Nanobody variants against a U-box domain-containing protein from flowering plants

The target is a U-box domain-containing protein from Mesangiospermae, the group that holds most flowering plants. U-box proteins typically act as E3 ubiquitin ligases, and the stretch used here may be only one domain of the full protein.

Target sequence: MVDEALAILAILASHHEGRAAIGQADTIPVLLEVIRTGSPRNRENAAAILWSLCTSNLEQLKIAKDFGAEEALKDLSETGTDRAKRKAGSILELLQQLEVKEDAVSLSSL

The binder is a nanobody of 117 residues, numbered sequentially along the chain shown, not by an antibody scheme.

Starting nanobody sequence: EVQLVESGGGLVQPGGSLRLSCVGSGRFFSLFFTGWYRQAPGQEPEFLARIFSDGSTNYADSVKGRFTISRDLAKSTVYLQMDYLKPEDTAVYYCNAFDVETEKRAWGQGTQVTVSS

The site on the target is mostly helical. W51, C54, T55, L58, L61, K87, S90, E93, L94, Q97, L98 and L107 sit in helices, while V100, K101, A104 and L110 sit in loops. It is a greasy surface of leucines and a tryptophan, with charged and polar residues among them. In the starting model, the binder's F32 (CDR1) lay against the target's T55, L58, L61 and L94, its F52 (CDR2) against L58, Q97 and L98, and its F98 (CDR3) against W51, E93 and L94. Around these, the binder's R50 and R105 made salt bridges and hydrogen bonds, and its E103 paired with the target's K87. Every effect on binding below is a computational call, read from how a structure prediction model scored the interface; the structures are predicted too, and nothing was measured.

The model suggested that L31I left affinity for the target where it was. Residue 31 is in CDR1, and neither the old leucine nor the new isoleucine held a steady contact with the target. The two side chains are equally greasy and nearly the same size, which probably explains the small effect. Elsewhere, the binder's N58 lost a hydrogen bond to the backbone of the target's L98. The swap was not kept.

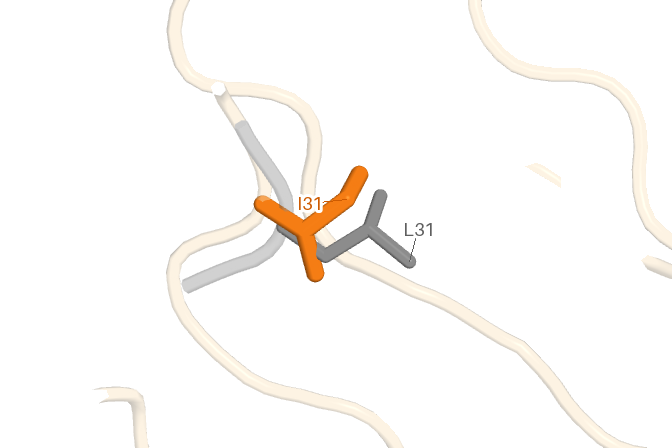
Close-up of L31I, with the old side chain in gray and the new one in orange; no target residue, which would be blue, is close enough to be drawn. Only one of the repeated predictions is pictured each time, with dashes for its possible hydrogen bonds; only those that persist from model to model count as bonds in the text.

Carrying F33Y, the binder was predicted to bind far worse than the parent sequence. F33, also in CDR1, had rested on the target's Q97. With tyrosine there, the model no longer settled on a placement it trusted, so no new contacts can be read. Tyrosine is phenylalanine plus a polar hydroxyl, and that addition was probably unwelcome at this spot. The parent sequence kept F33.

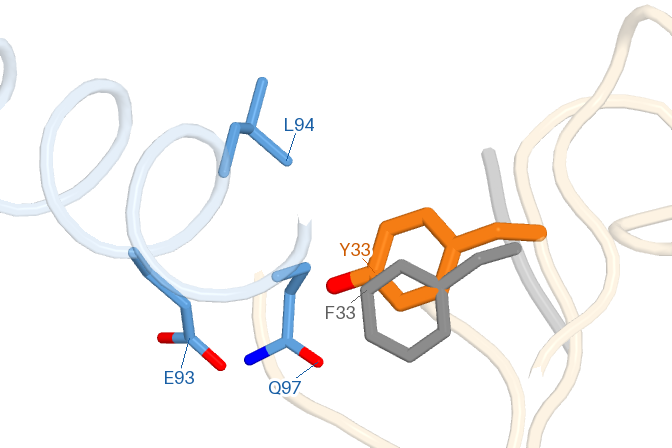
Close-up of F33Y, laid onto the earlier design's pose, with the target's E93, L94 and Q97.

The binding call for F98L against the target was no change. In CDR3, F98 had touched the target's W51, E93 and L94, whereas L98 kept only W51, and the nanobody sat in a different pose. Leucine is still greasy, which may be why the predicted binding held despite the smaller contact. The parent sequence stayed as it was.

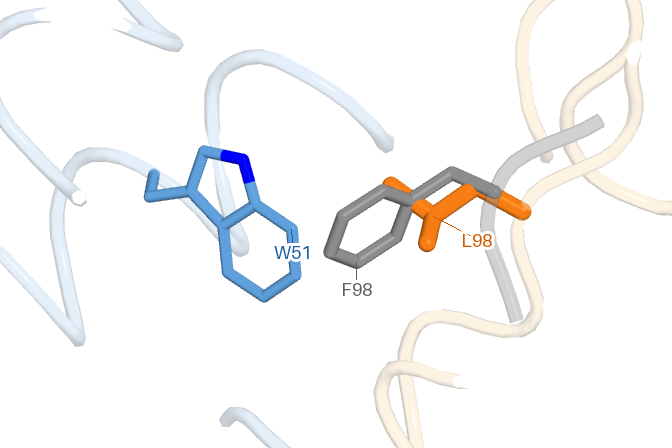
Close-up of F98L, with the old binder laid onto the new pose and the target's W51 drawn.

R50N, S53N, F98M and R105Q, made together on the target: probable improvement. In CDR2, R50 had formed hydrogen bonds to Q97 and to the backbone of Q97 and E99, plus a salt bridge with D103. N50 kept the bonds to Q97 and gave up the rest. N53 came only marginally near T55. In CDR3, M98 covered the same W51, E93 and L94 as the phenylalanine before it, and Q105 replaced salt bridges to E93 and D103 with a hydrogen bond and packing on E93. The binder's F33 also gained contact with L94. One possible reading is that neutral amides kept useful hydrogen bonds without the cost of burying arginine's charge, but the four swaps were not separated and none can be credited alone. All four were carried into the new parent sequence.

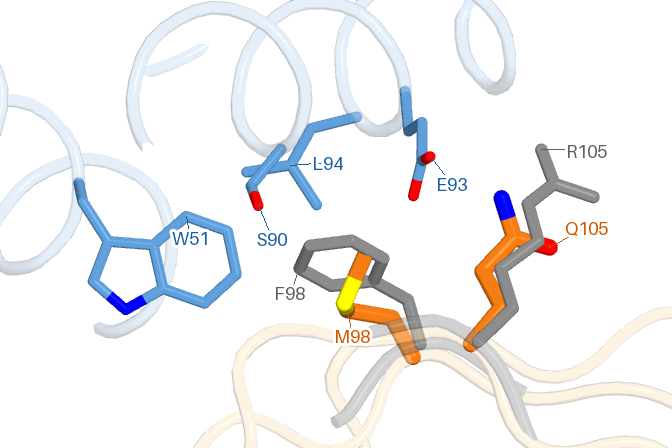
Close-up of F98M and R105Q, with the old binder laid onto the new pose and the target's W51, S90, E93 and L94.

Scoring F32W suggested poorer binding to the target. F32 had been set among T55, L58, L61 and L94. The tryptophan held no steady contact with any of them, and the whole pose differed. Tryptophan is as aromatic as phenylalanine but bulkier, so size is the likely problem. F32 stayed in the parent sequence.

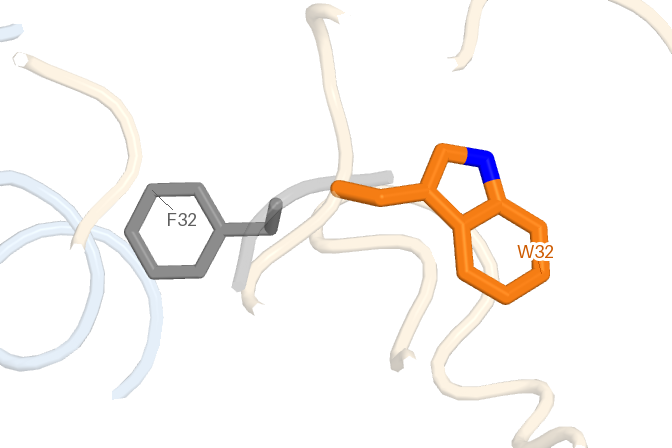
Close-up of F32W, with the old binder laid onto the new pose; no target residue is close enough to be drawn.

F52P: predicted binding deteriorated sharply versus the parent sequence. F52, in CDR2, had covered the target's L58, Q97 and L98. With proline, the model gave no placement firm enough to interpret. Proline is smaller and has no aromatic ring, so much of the greasy cover over the two leucines was probably lost. The swap was dropped.

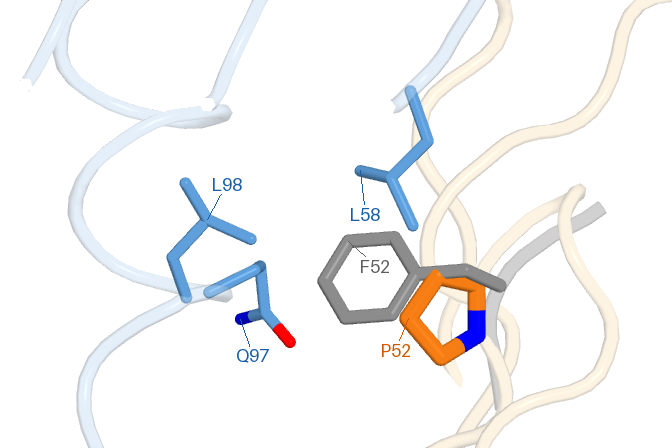
Close-up of F52P, laid onto the earlier design's pose, with the target's L58, Q97 and L98.

The model suggested that F52Q left affinity for the target far lower than before. This variant tested the same CDR2 position with a longer, polar side chain, and again the predicted complex was too uncertain to read. Glutamine can form hydrogen bonds, but it is a poor match for L58 and L98, which probably favor a greasy partner. F52 was retained.

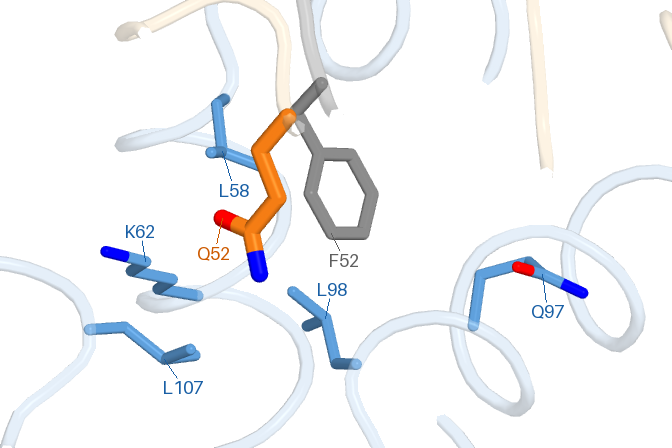
Close-up of F52Q, laid onto the earlier design's pose, with the target's L58, K62, Q97, L98 and L107.

Carrying F32Y, F52R, S56D and V100D, the binder was predicted to bind far worse than the parent sequence. F32 and F52 had held their greasy contacts, V100 (CDR3) had rested on T55, and S56 (CDR2) had only brushed L58. None of the replacements could be placed with confidence. Three of the four brought a charge to a largely greasy surface, a likely source of trouble, though the variant cannot show which swap did the harm. None was kept.

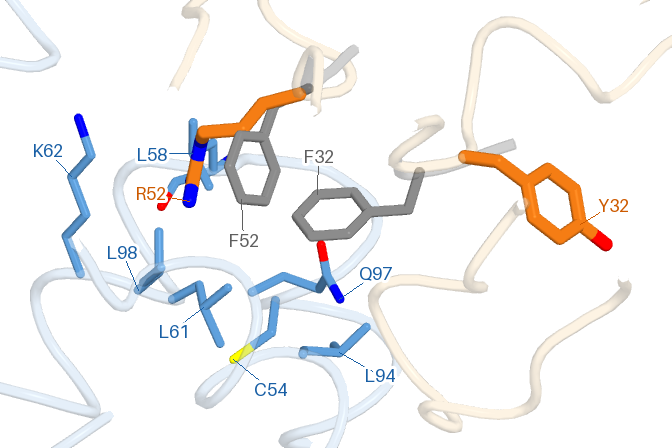
Close-up of F52R and F32Y, laid onto the earlier design's pose, with the target's C54, L58, L61, K62, L94, Q97 and L98.

The binding call for L31I against the target, now on the newer parent sequence, was a gain. As before, neither leucine nor isoleucine held a steady contact, and no other contact change was seen. The contacts therefore do not explain why the same swap was neutral on the starting sequence and favorable here. I31 was carried forward.

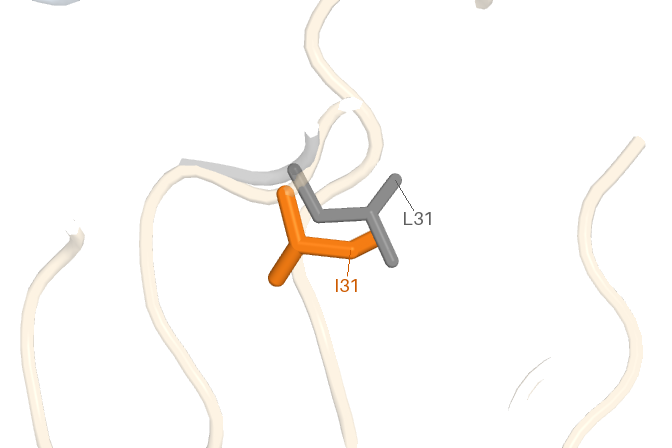
Close-up of L31I on the newer parent sequence; no target residue is close enough to be drawn.

F32Y, F33P, N50I and N58D, made together on the target: probable impairment, and a large one. Y32 lost the contacts F32 had made with C54, T55, L58, L61 and L94. P33 kept L94 but exchanged Q97 for T55. I50 could not replace N50's hydrogen bond to the backbone of Q97, as its side chain is purely greasy. D58 did form a salt bridge with the target's K101, where N58 had made a hydrogen bond. The pose shifted, and F52 came away from Q97 and L98. The new salt bridge evidently did not make up for the losses, but their shares cannot be separated. The parent sequence was unchanged.

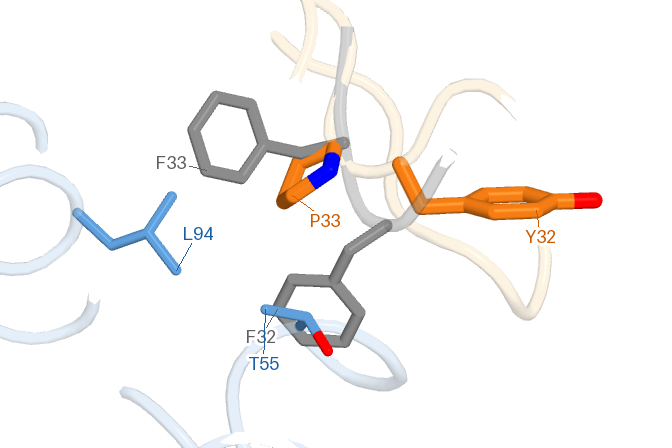
Close-up of F32Y and F33P, with the old binder laid onto the new pose and the target's T55 and L94.

Scoring F32Y, F33I, S56Y and D99Q together suggested far poorer binding to the target. F32 and F33 had both been in firm contact, S56 had grazed L58, and D99 (CDR3) had touched nothing steadily. The model found no dependable arrangement for the new side chains. Two phenylalanines were altered at once, which probably disturbed the greasy center of the interface, but no single swap can be blamed. All four were set aside.

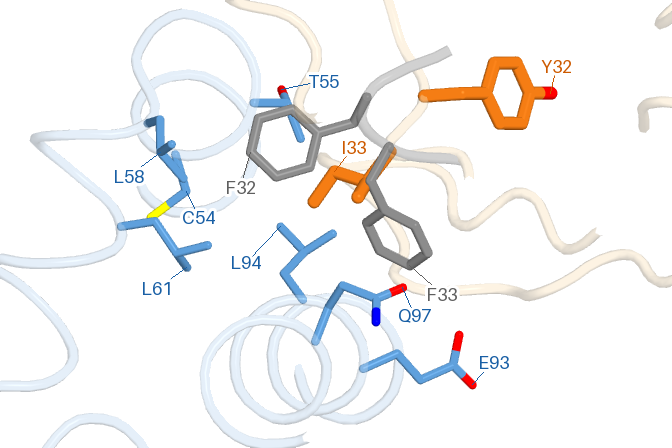
Close-up of F32Y and F33I, laid onto the earlier design's pose, with the target's C54, T55, L58, L61, E93, L94 and Q97.

F33E: predicted binding deteriorated sharply versus the parent sequence. F33 had been lying on the target's L94 and Q97, and with glutamate the pose could not be trusted. A negative charge suits neither a leucine nor the nearby acidic E93, which probably accounts for the drop. F33 remained.

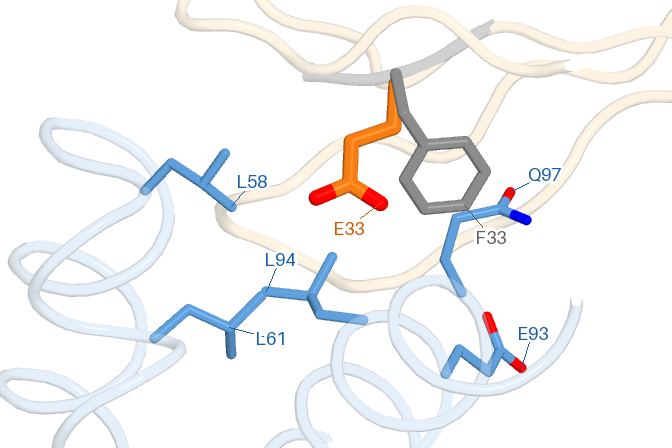
Close-up of F33E, laid onto the earlier design's pose, with the target's L58, L61, E93, L94 and Q97.

The model suggested that S30R and D99N together left affinity for the target higher than before. Neither S30 (CDR1) nor D99 (CDR3) had held a steady contact. Afterward R30 just reached T55 and N99 just reached W51. Contacts this thin do not account for the gain, and the variant does not show which swap mattered. Both entered the parent sequence.

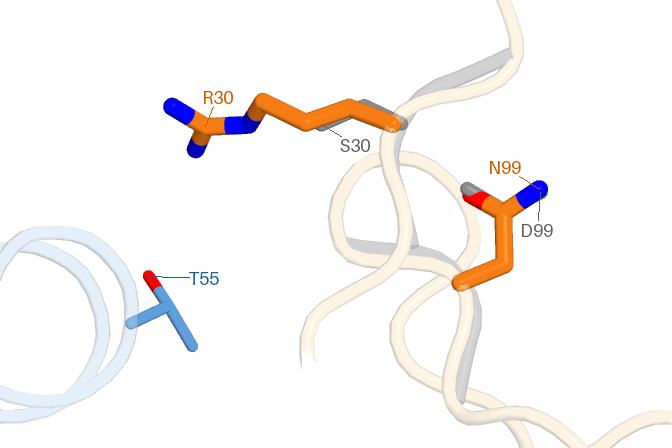
Close-up of S30R and D99N, with the target's T55.

Carrying R30N and S56T, the binder was predicted to bind like the parent sequence. N30 gave up the faint touch on T55, while T56 rested more firmly on L58 than serine had, perhaps thanks to its extra methyl group. Q105 also regained packing on E93. These small changes may have offset one another. R30 and S56 were kept.

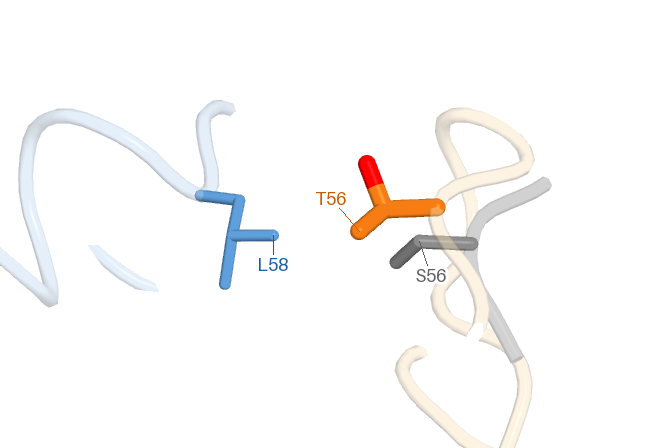
Close-up of S56T, with the target's L58.

The binding call for R30L against the target was a loss. L30 no longer reached T55, and elsewhere the binder's Y37 came off L107 and its V100 came off W51. N50 gained a hydrogen bond to the side chain of Q97, but the call still fell. A greasy side chain with no partner on the target is a plausible reason. R30 stayed.

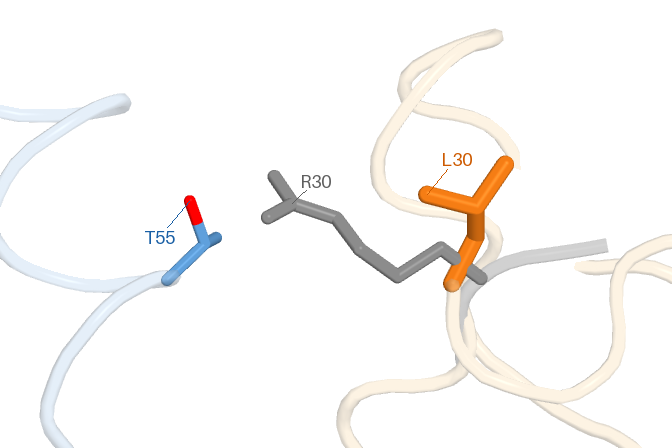
Close-up of R30L, with the target's T55.

V100F on the target: probable impairment, again large. V100 had rested on W51 and T55, and F100 kept only W51. The pose shifted, and F32 lost T55, L58 and L61. F33 gained T55, the framework residue F47 gained Q97, and N50 gained a bond to the side chain of Q97. Phenylalanine is much larger than valine, and the extra bulk probably forced the shift. V100 was retained.

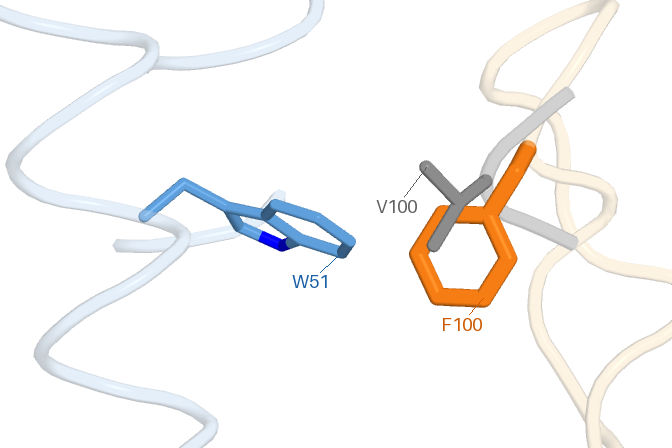
Close-up of V100F, with the old binder laid onto the new pose and the target's W51.

The best design was therefore the parent sequence that carried S30R, L31I, R50N, S53N, F98M, D99N and R105Q. Its predicted binding was far better than that of the starting nanobody, though the model was only moderately confident in its interface.

Final nanobody sequence: EVQLVESGGGLVQPGGSLRLSCVGSGRFFRIFFTGWYRQAPGQEPEFLANIFNDGSTNYADSVKGRFTISRDLAKSTVYLQMDYLKPEDTAVYYCNAMNVETEKQAWGQGTQVTVSS

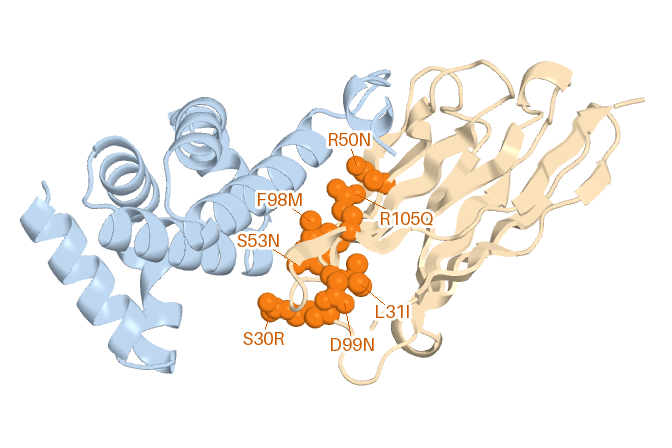
The whole final complex, with the target in pale blue, the binder in pale orange, and the side chains that differ from the start as orange spheres.

For this target, the predictions favor a binder with a greasy, aromatic center. Position 32 is best served by phenylalanine among T55, L58, L61 and L94: tryptophan alone was worse, and tyrosine appeared only in combinations that failed. Position 33 also favors phenylalanine, since tyrosine and glutamate each cost a great deal on their own. Position 52 needs its phenylalanine over L58 and L98, as neither proline nor glutamine could stand in for it.

In CDR3, position 98 wants a greasy side chain against W51. Methionine was part of a favorable set, and leucine in place of the original phenylalanine was neutral. Position 100 favors a compact valine over phenylalanine. Around this center, polar residues seem useful: N50 on the backbone of Q97, Q105 on E93, and E103 paired with K87, although E103 was never varied and the other two arrived in a group. At position 30, arginine looks preferable to leucine, while asparagine was tolerated alongside S56T. What to avoid is extra bulk at positions 32 and 100, and polar or charged side chains in place of F33 or F52.